# Single replacements in a minibinder against a C2 domain-containing protein

The target is a C2 domain-containing protein from Protostomia.

Target sequence: MAVFLVVPAHLCMICFQNHHFTVHDNKLGDICFSLRYVPTAGKLTVVILEAKNLKKMDVGGLSDPYVKIALMQNGKRLKKKKTSIKKCTLNPYYNESFTFEVPFEQIQKVNLVVTVVDYDRIGTSEPIGKVVLGYNASGTELRHWSDMLASPRRPIAQWHTLKDPEDEKKD

Starting minibinder, the first baseline: DEEEEGLSPEEKDELRELKADILRGMIARNGKAILENPDVPYSQEDKRRFLRYVEGHLEESKSEEDRAWAKETRRRVLAVFRRQ

Predicted starting complex, target first:
Amino acid sequence: MAVFLVVPAHLCMICFQNHHFTVHDNKLGDICFSLRYVPTAGKLTVVILEAKNLKKMDVGGLSDPYVKIALMQNGKRLKKKKTSIKKCTLNPYYNESFTFEVPFEQIQKVNLVVTVVDYDRIGTSEPIGKVVLGYNASGTELRHWSDMLASPRRPIAQWHTLKDPEDEKKD
Amino acid sequence: DEEEEGLSPEEKDELRELKADILRGMIARNGKAILENPDVPYSQEDKRRFLRYVEGHLEESKSEEDRAWAKETRRRVLAVFRRQ
Repeated sequence: MAVFLVVPAHLCMICFQNHHFTVHDNKLGDICFSLRYVPTAGKLTVVILEAKNLKKMDVGGLSDPYVKIALMQNGKRLKKKKTSIKKCTLNPYYNESFTFEVPFEQIQKVNLVVTVVDYDRIGTSEPIGKVVLGYNASGTELRHWSDMLASPRRPIAQWHTLKDPEDEKKD
Repeated sequence: DEEEEGLSPEEKDELRELKADILRGMIARNGKAILENPDVPYSQEDKRRFLRYVEGHLEESKSEEDRAWAKETRRRVLAVFRRQ
């Protein structure tokens, strides 16, 4: 017998598939992207689909978010790519793809760092939150990396809760 | 990335199909949840997000079957939204 959980009123139904209903885990927002790895070509494709409920930065309340994707190995940034900037939104939609060359023998030695950044055309842009994927991740990040490797050539999309960019890893 | 943008027509079609597949998955998961939970008071942002997945899928997909399925799923979900 299947038991249907009562979804708390006013929570986003789409988050239902990932069960992120705890209040303390939603301070920075959430991001959805897909991963696909083609081992024979050494091709890692990331599609940044969207983010939602991004934290308002300090004053002003509006953000101009973009997403930074960095391929890291041994603390060194090998490659960095960025989405377009979406103006005045806390729920940006991108659907933008990015491909990295990662030979099969290296895929278990890299990290993929996905950072949501509030663009500031005058001052310093500030990170809102990040997600770190790879062999040494945990939680949804590790499951996503593992699912990608277990399902070669197939895109696997996953929602992630953004984490404090200073608590996770040095850039 | 210039290497990515220098793709052949076949490679560009494969990327388009990749995006369509991702959006098909989002439509399927979210559509099922909405149809099974019609009494949830979906926000305007929830509604816009779902419809954006459908619009994006229809922009990318060349599959007549997938397109028809996405349109029918949209019709059923819109009926839920309208009853609220």

All structures and binding effects described here are computed predictions, not laboratory measurements.

## Design 1: R49W

Binder Arg49, on helix 3, forms a salt bridge with target Glu50 and lies against both Glu50 and Lys52. Here is the call for R49W: predicted binding is sharply down.

Tryptophan keeps only the contact with Lys52. The likely problem is that a large neutral ring cannot replace the charge pairing with Glu50.

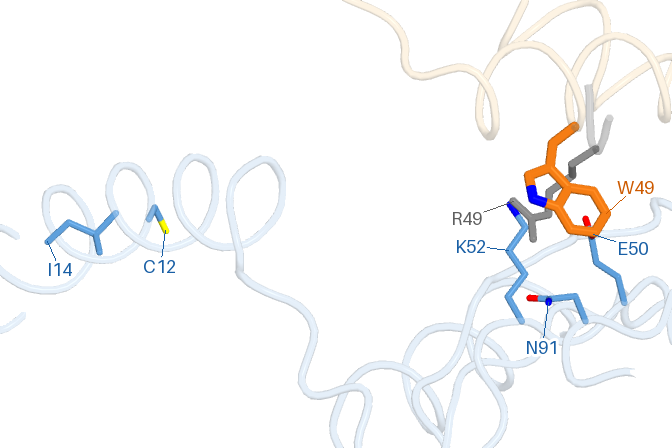
R49W, with the old side chain in gray, the new one in orange and target residues, including Glu50 and Lys52, in blue. Throughout, dashed lines are the polar contacts of just the one model drawn; the text counts only contacts that most of the models share.

## Design 2: N30V

Binder Asn30, on helix 2, only grazes target Ile14. The predicted annotation for N30V is affinity-neutral, so the baseline stays.

The binder shifts, and valine settles against target His20 and Phe21. These rings are reasonable partners for a nonpolar side chain, but the new packing brings no evident benefit.

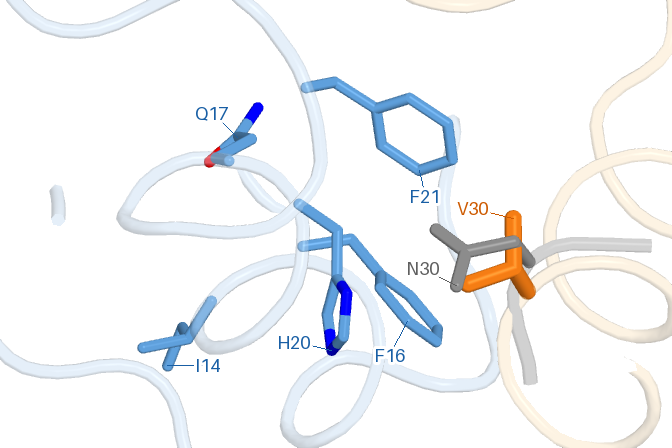
N30V with target Ile14, His20 and Phe21.

## Design 3: L15Y

Binder Leu15, on helix 2, rests against Ser97 in a target strand. Following L15Y, predicted affinity decreases relative to the baseline.

Tyrosine keeps that contact and hydrogen-bonds to target Thr99, while binder Glu14 gains a salt bridge to target Lys43. However, the binder moves and its Lys19 loses a hydrogen bond to the backbone of target Asn95. Accommodating the larger ring may cost more than the new bonds return.

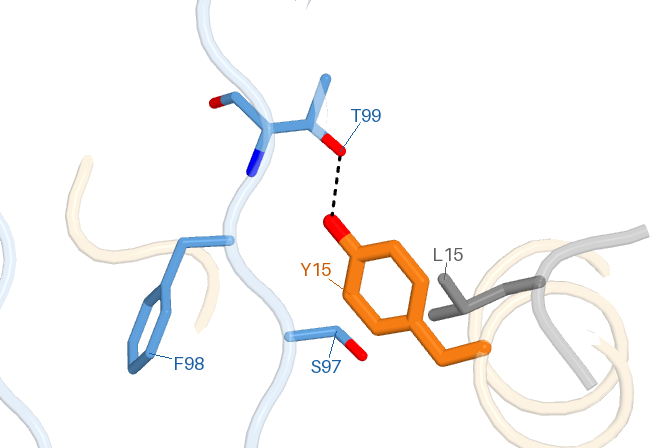
L15Y with target Ser97, Phe98 and Thr99.

## Design 4: D1E

Asp1, in the loop at the binder's N-terminus, has no consistent partner on the target. The call for D1E is that modelled binding is flat.

The pose changes, but glutamate finds no partner either, which probably explains why lengthening the acid makes little difference.

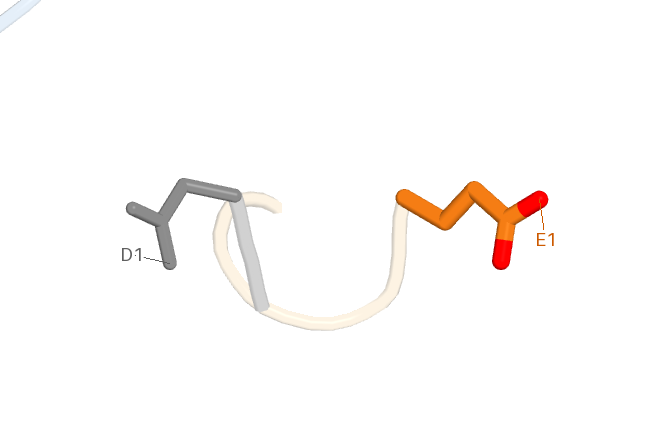
D1E, with the old binder overlaid on the new pose and no target residue near enough to draw.

## Design 5: E45K

Binder Glu45, on helix 3, sits against Asn91 in a target loop. The prediction marks E45K as affinity-reducing.

In a shifted pose, lysine trades that contact for a hydrogen bond to target Asn53. One possible reason for the loss is that extra positive charge is unwelcome in a region that already holds target Lys52 and binder Arg49.

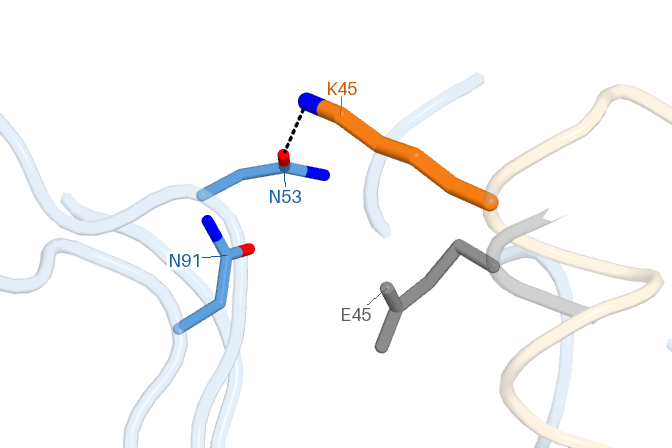
E45K with target Asn53 and Asn91.

## Design 6: M26Q

Binder Met26, on helix 2, lies across Cys32 and Leu49 on the target's strands. With the baseline as reference, computed affinity decreases after M26Q.

The binder moves, and glutamine keeps Leu49 but loses Cys32. It has about the reach of methionine, but its polar amide is probably a poor match for this nonpolar patch.

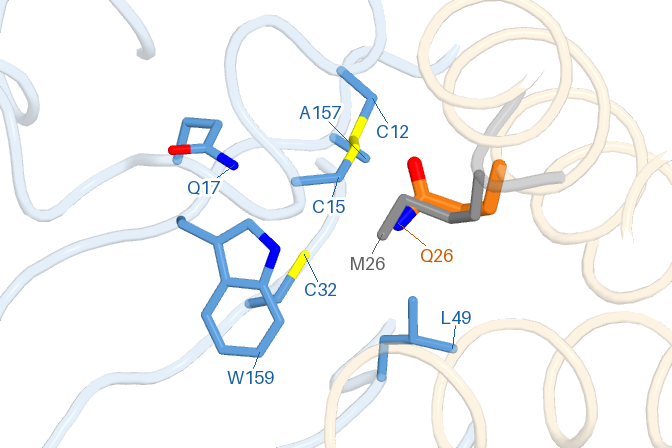
M26Q with target residues including Cys32, Leu49 and Trp159.

## Design 7: M26T

The same binder methionine, in contact with target Cys32 and Leu49, now becomes threonine. Here is the call for M26T: predicted binding is far down.

Threonine only brushes target His10, Leu11 and Leu49, and in the altered pose binder Lys19 loses its bond to the backbone of target Asn95. Short, branched and partly polar, threonine seems unable to cover the patch. Together, the two replacements suggest that both length and nonpolar character matter here.

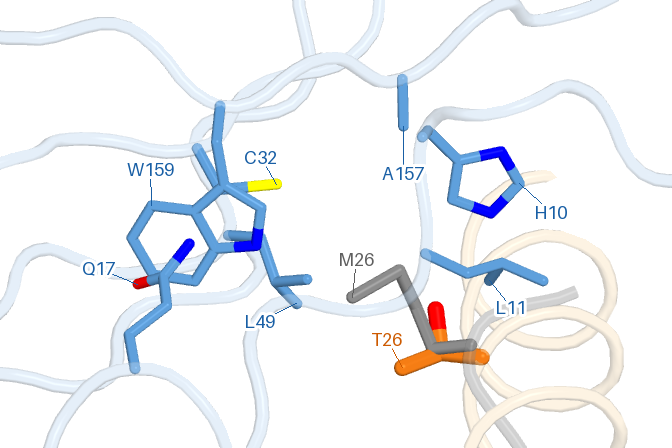
M26T with target His10, Leu11, Cys32 and Leu49.

## Design 8: Y53R

Binder Tyr53, on helix 3, leans on target Glu50 and hydrogen-bonds to it. The computed annotation for Y53R is strongly affinity-reducing.

This is despite a new salt bridge from arginine to Glu50 and a shift that brings binder Ile22 onto target Leu49. Tyrosine's combination of ring packing and hydrogen bonding appears to be worth more than another charge, perhaps because binder Arg49 already pairs with that acid.

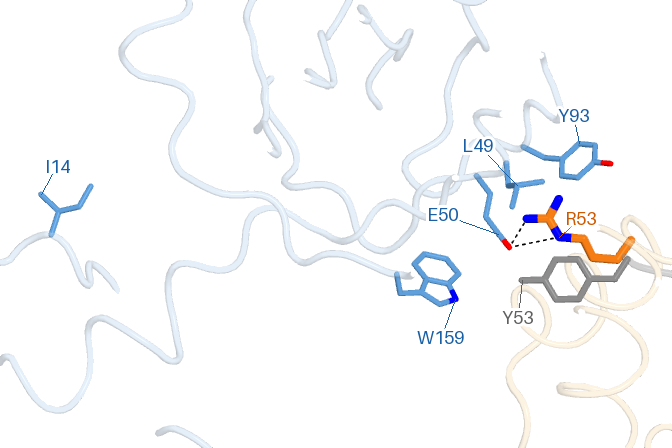
Y53R with target Leu49, Glu50 and Tyr93.

## Design 9: Y42R

Tyr42 lies in a binder loop and makes no lasting contact with the target. Following Y42R, predicted affinity holds at about the baseline level.

Arginine also stays unengaged, although the pose moves. The position probably tolerates such different chemistry because neither side chain takes part in the interface.

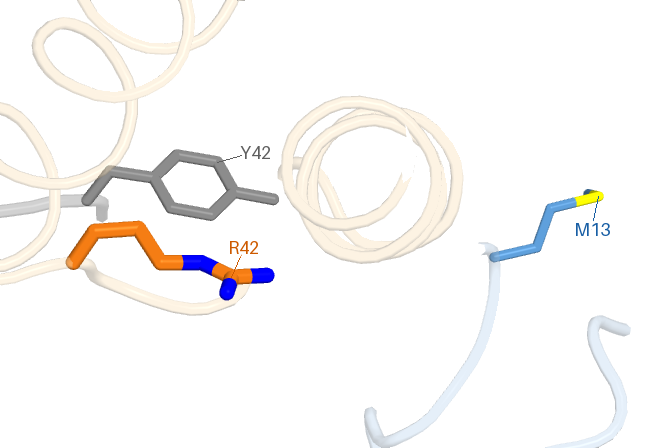
Y42R with target Met13.

## Design 10: R29N

Binder Arg29, on helix 2, makes only glancing contact with target Ala157. The call for R29N is that expected binding is flat.

With the binder repositioned, asparagine hydrogen-bonds to the backbone of target Val7. There was apparently little to lose, and the new bond may do no more than replace one with water.

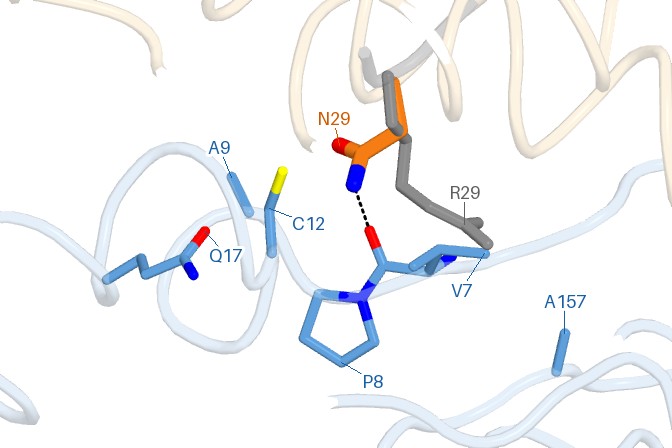
R29N with target Val7 and Ala157.

## Design 11: D46E

Binder Asp46, on helix 3, just reaches target Ile14. In the prediction, D46E is affinity-neutral.

The pose adjusts, and the longer glutamate lies against target His20 and hydrogen-bonds to it. As with N30V, reaching His20 brings no clear gain, so that part of the target may offer little to hold on to.

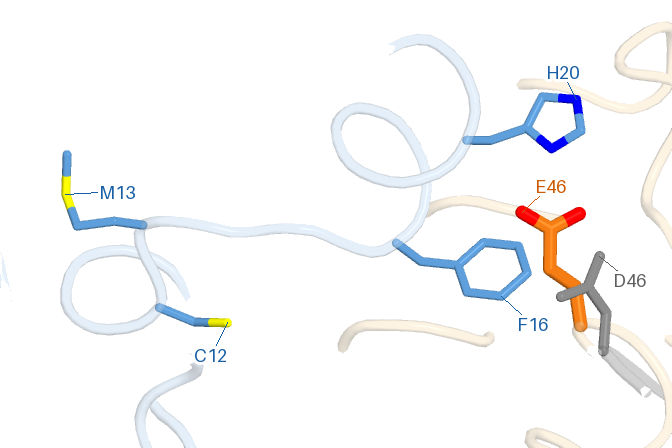
D46E with target Met13, Phe16 and His20.

## Design 12: D1Y

Binder Asp1, still without a regular partner on the target, now becomes tyrosine. Relative to the baseline, modelled affinity is maintained after D1Y.

The ring skims target Lys82, and the shifted binder gains a salt bridge from its Glu14 to target Lys43. Neither seems to add much, and the starting sequence remains the baseline.

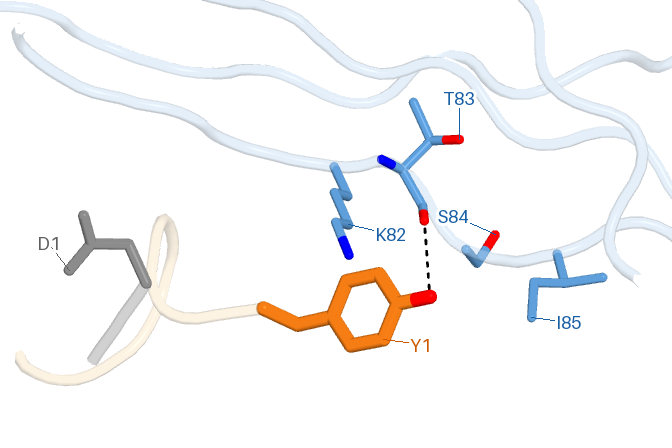
D1Y, with the old binder overlaid on the new pose, beside target Lys82 through Ile85.

## Design 13: K19N

Binder Lys19, on helix 2, lies along target Asn95 and hydrogen-bonds to its backbone. Here is the call for K19N: computed binding is steeply down.

Asparagine makes only faint contact with target Val47, Asn95 and Ser97, and is probably too short to reach the backbone as lysine does. The pose shifts, pairing binder Glu14 with target Lys43 and bringing binder Ile22 onto target Leu49, but these gains do not compensate.

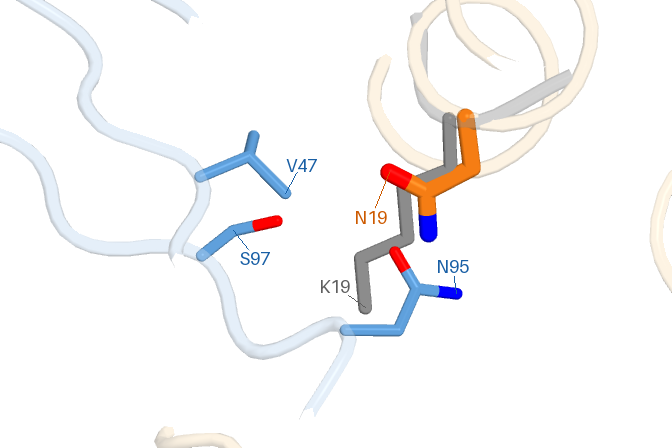
K19N with target Val47, Asn95 and Ser97.

## Design 14: D21E

Binder Asp21, on helix 2, scarcely reaches Pro155 in a target loop. The predicted annotation for D21E is affinity-enhancing, and this design becomes the baseline.

In the adjusted pose, glutamate rests against Pro155. Its extra methylene likely closes the gap while keeping a negative charge, which suits the neighbouring target Arg154.

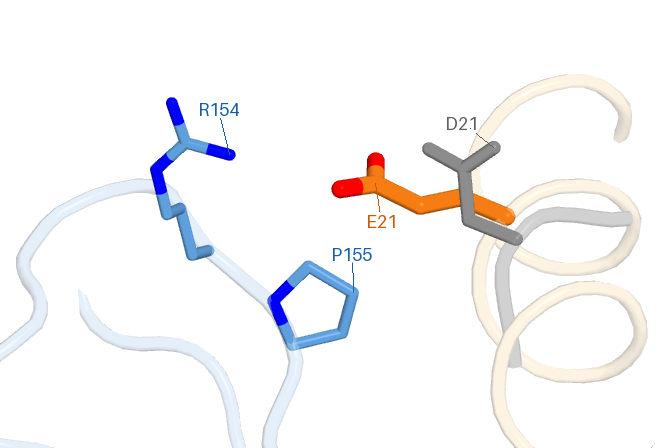
D21E with target Arg154 and Pro155.

## Design 15: D1S

In the baseline carrying D21E, binder Asp1 lightly brushes target Lys82. Following D1S, predicted affinity increases, so both replacements are carried forward.

The pose changes and serine sits against target Glu96. Binder Glu3 gains a salt bridge to target Lys81 and a hydrogen bond to the backbone of target Thr99, while binder Glu4 bonds to the backbone of target Ser97.

A small, uncharged residue may let the N-terminus settle beside Glu96 where an acid or a bulky ring would not. That fits D1E and D1Y, although both were made without D21E.

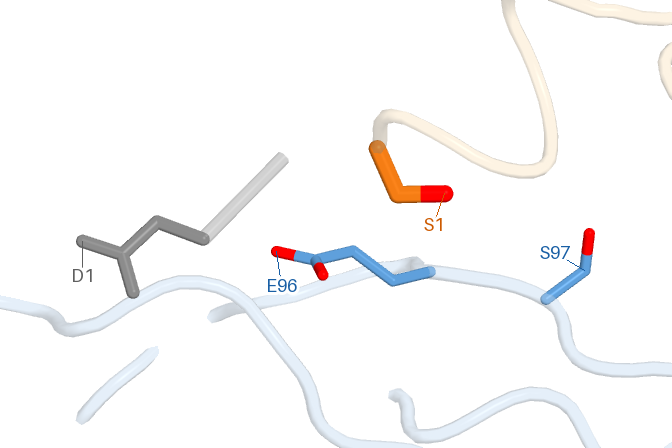
D1S, with the old binder overlaid on the new pose, beside target Glu96 and Ser97.

## Design 16: E4Q

Binder Glu4, on helix 1, now hydrogen-bonds to both the backbone and the side chain of target Ser97. The call for E4Q is that predicted binding is down.

Glutamine holds no stable contact. The binder shifts, its Glu14 pairs with target Lys43 and its Leu18 meets target Thr45 and Val47, without making up the loss. A carboxylate accepts hydrogen bonds at both oxygens, an arrangement that the similarly sized amide probably cannot reproduce.

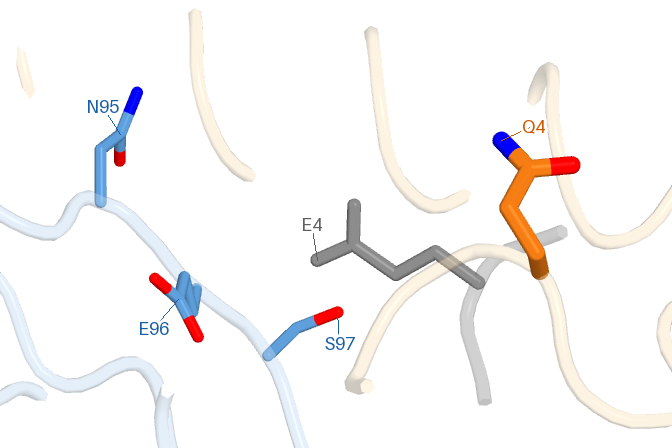
E4Q with target Asn95, Glu96 and Ser97.

## Design 17: E45L

Binder Glu45 still rests against target Asn91 in this baseline. The modelled annotation for E45L is affinity-neutral, and glutamate is retained.

Leucine hardly reaches Asn91, but the pose shifts to put binder Asn30 against target Cys12 and binder Asp46 against target Ile14. The acid therefore looks dispensable. The loss with E45K may reflect the added positive charge, though the two designs have different baselines.

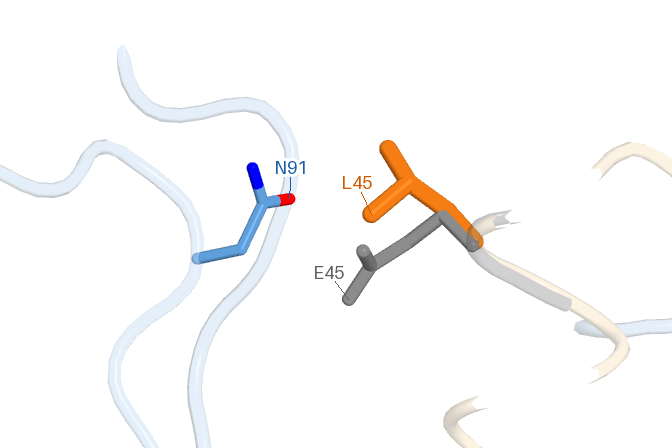
E45L with target Asn91.

## Design 18: A33P

Binder Ala33, on helix 2, touches target Met13 in the starting complex but has no dependable contact in the current baseline. Following A33P, expected affinity is maintained, and the replacement is not kept.

The pose moves, and proline finds no partner either. Proline often disrupts helices, and the contacts do not explain why it is tolerated here.

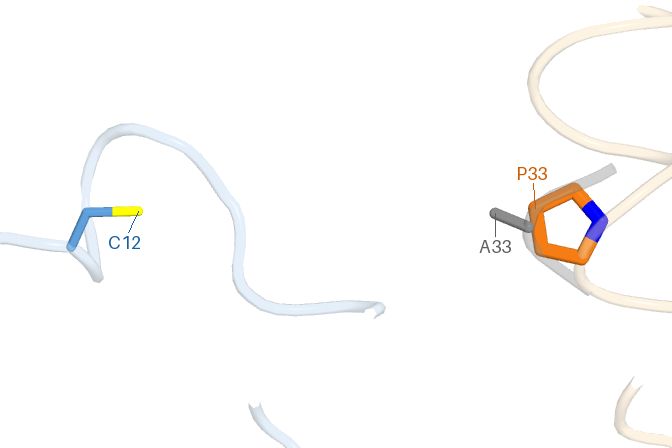
A33P with target Cys12.

## What the predictions favor

The best design is Design 15, which combines D21E and D1S. It is predicted to bind far better than the starting binder, and its interface is modelled with confidence.

Final sequence: SEEEEGLSPEEKDELRELKAEILRGMIARNGKAILENPDVPYSQEDKRRFLRYVEGHLEESKSEEDRAWAKETRRRVLAVFRRQ

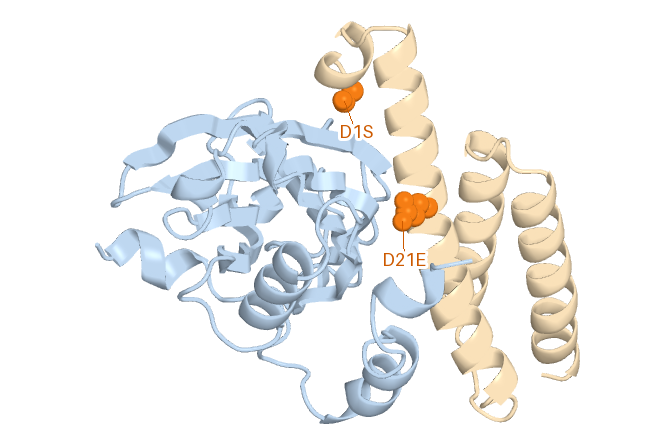
The whole final complex, with the target in pale blue, the binder in pale orange and the side chains changed by D1S and D21E as orange spheres.

On binder helix 2, the predictions favor nonpolar packing against the target's strands, flanked by long charged side chains. Leu15 meets target Ser97, Leu18 meets target Arg36 and Pro155, Ile22 covers target Ser34, Val47 and Pro155, and Met26 reaches target Leu49. Binder Lys19 supplies the bond to the backbone of target Asn95, while binder Glu21 rests on target Pro155 and, in the final complex, forms a salt bridge with target Arg154.

On helix 3, they favor positive charge at binder position 49 and a hydrogen-bonding ring at 53, both directed at target Glu50. Binder Arg52 also pairs with that acid and lies against target Tyr93. At the N-terminus, they favor a small neutral residue at position 1 and acids at 3 and 4, which engage target Lys81 and the strand from Glu96 to Thr99. The roles of binder Glu3, Leu18, Ile22 and Arg52 rest on modelled contacts alone, since none was replaced.

The predictions argue against shorter side chains at binder positions 19 and 26, polarity at 26, a bulky ring at 15 or 49, positive charge at 45 or 53, and a neutral amide at 4. They favor preserving these positions over adding peripheral contacts, such as those to target Val7 or His20, which leave computed binding about the same.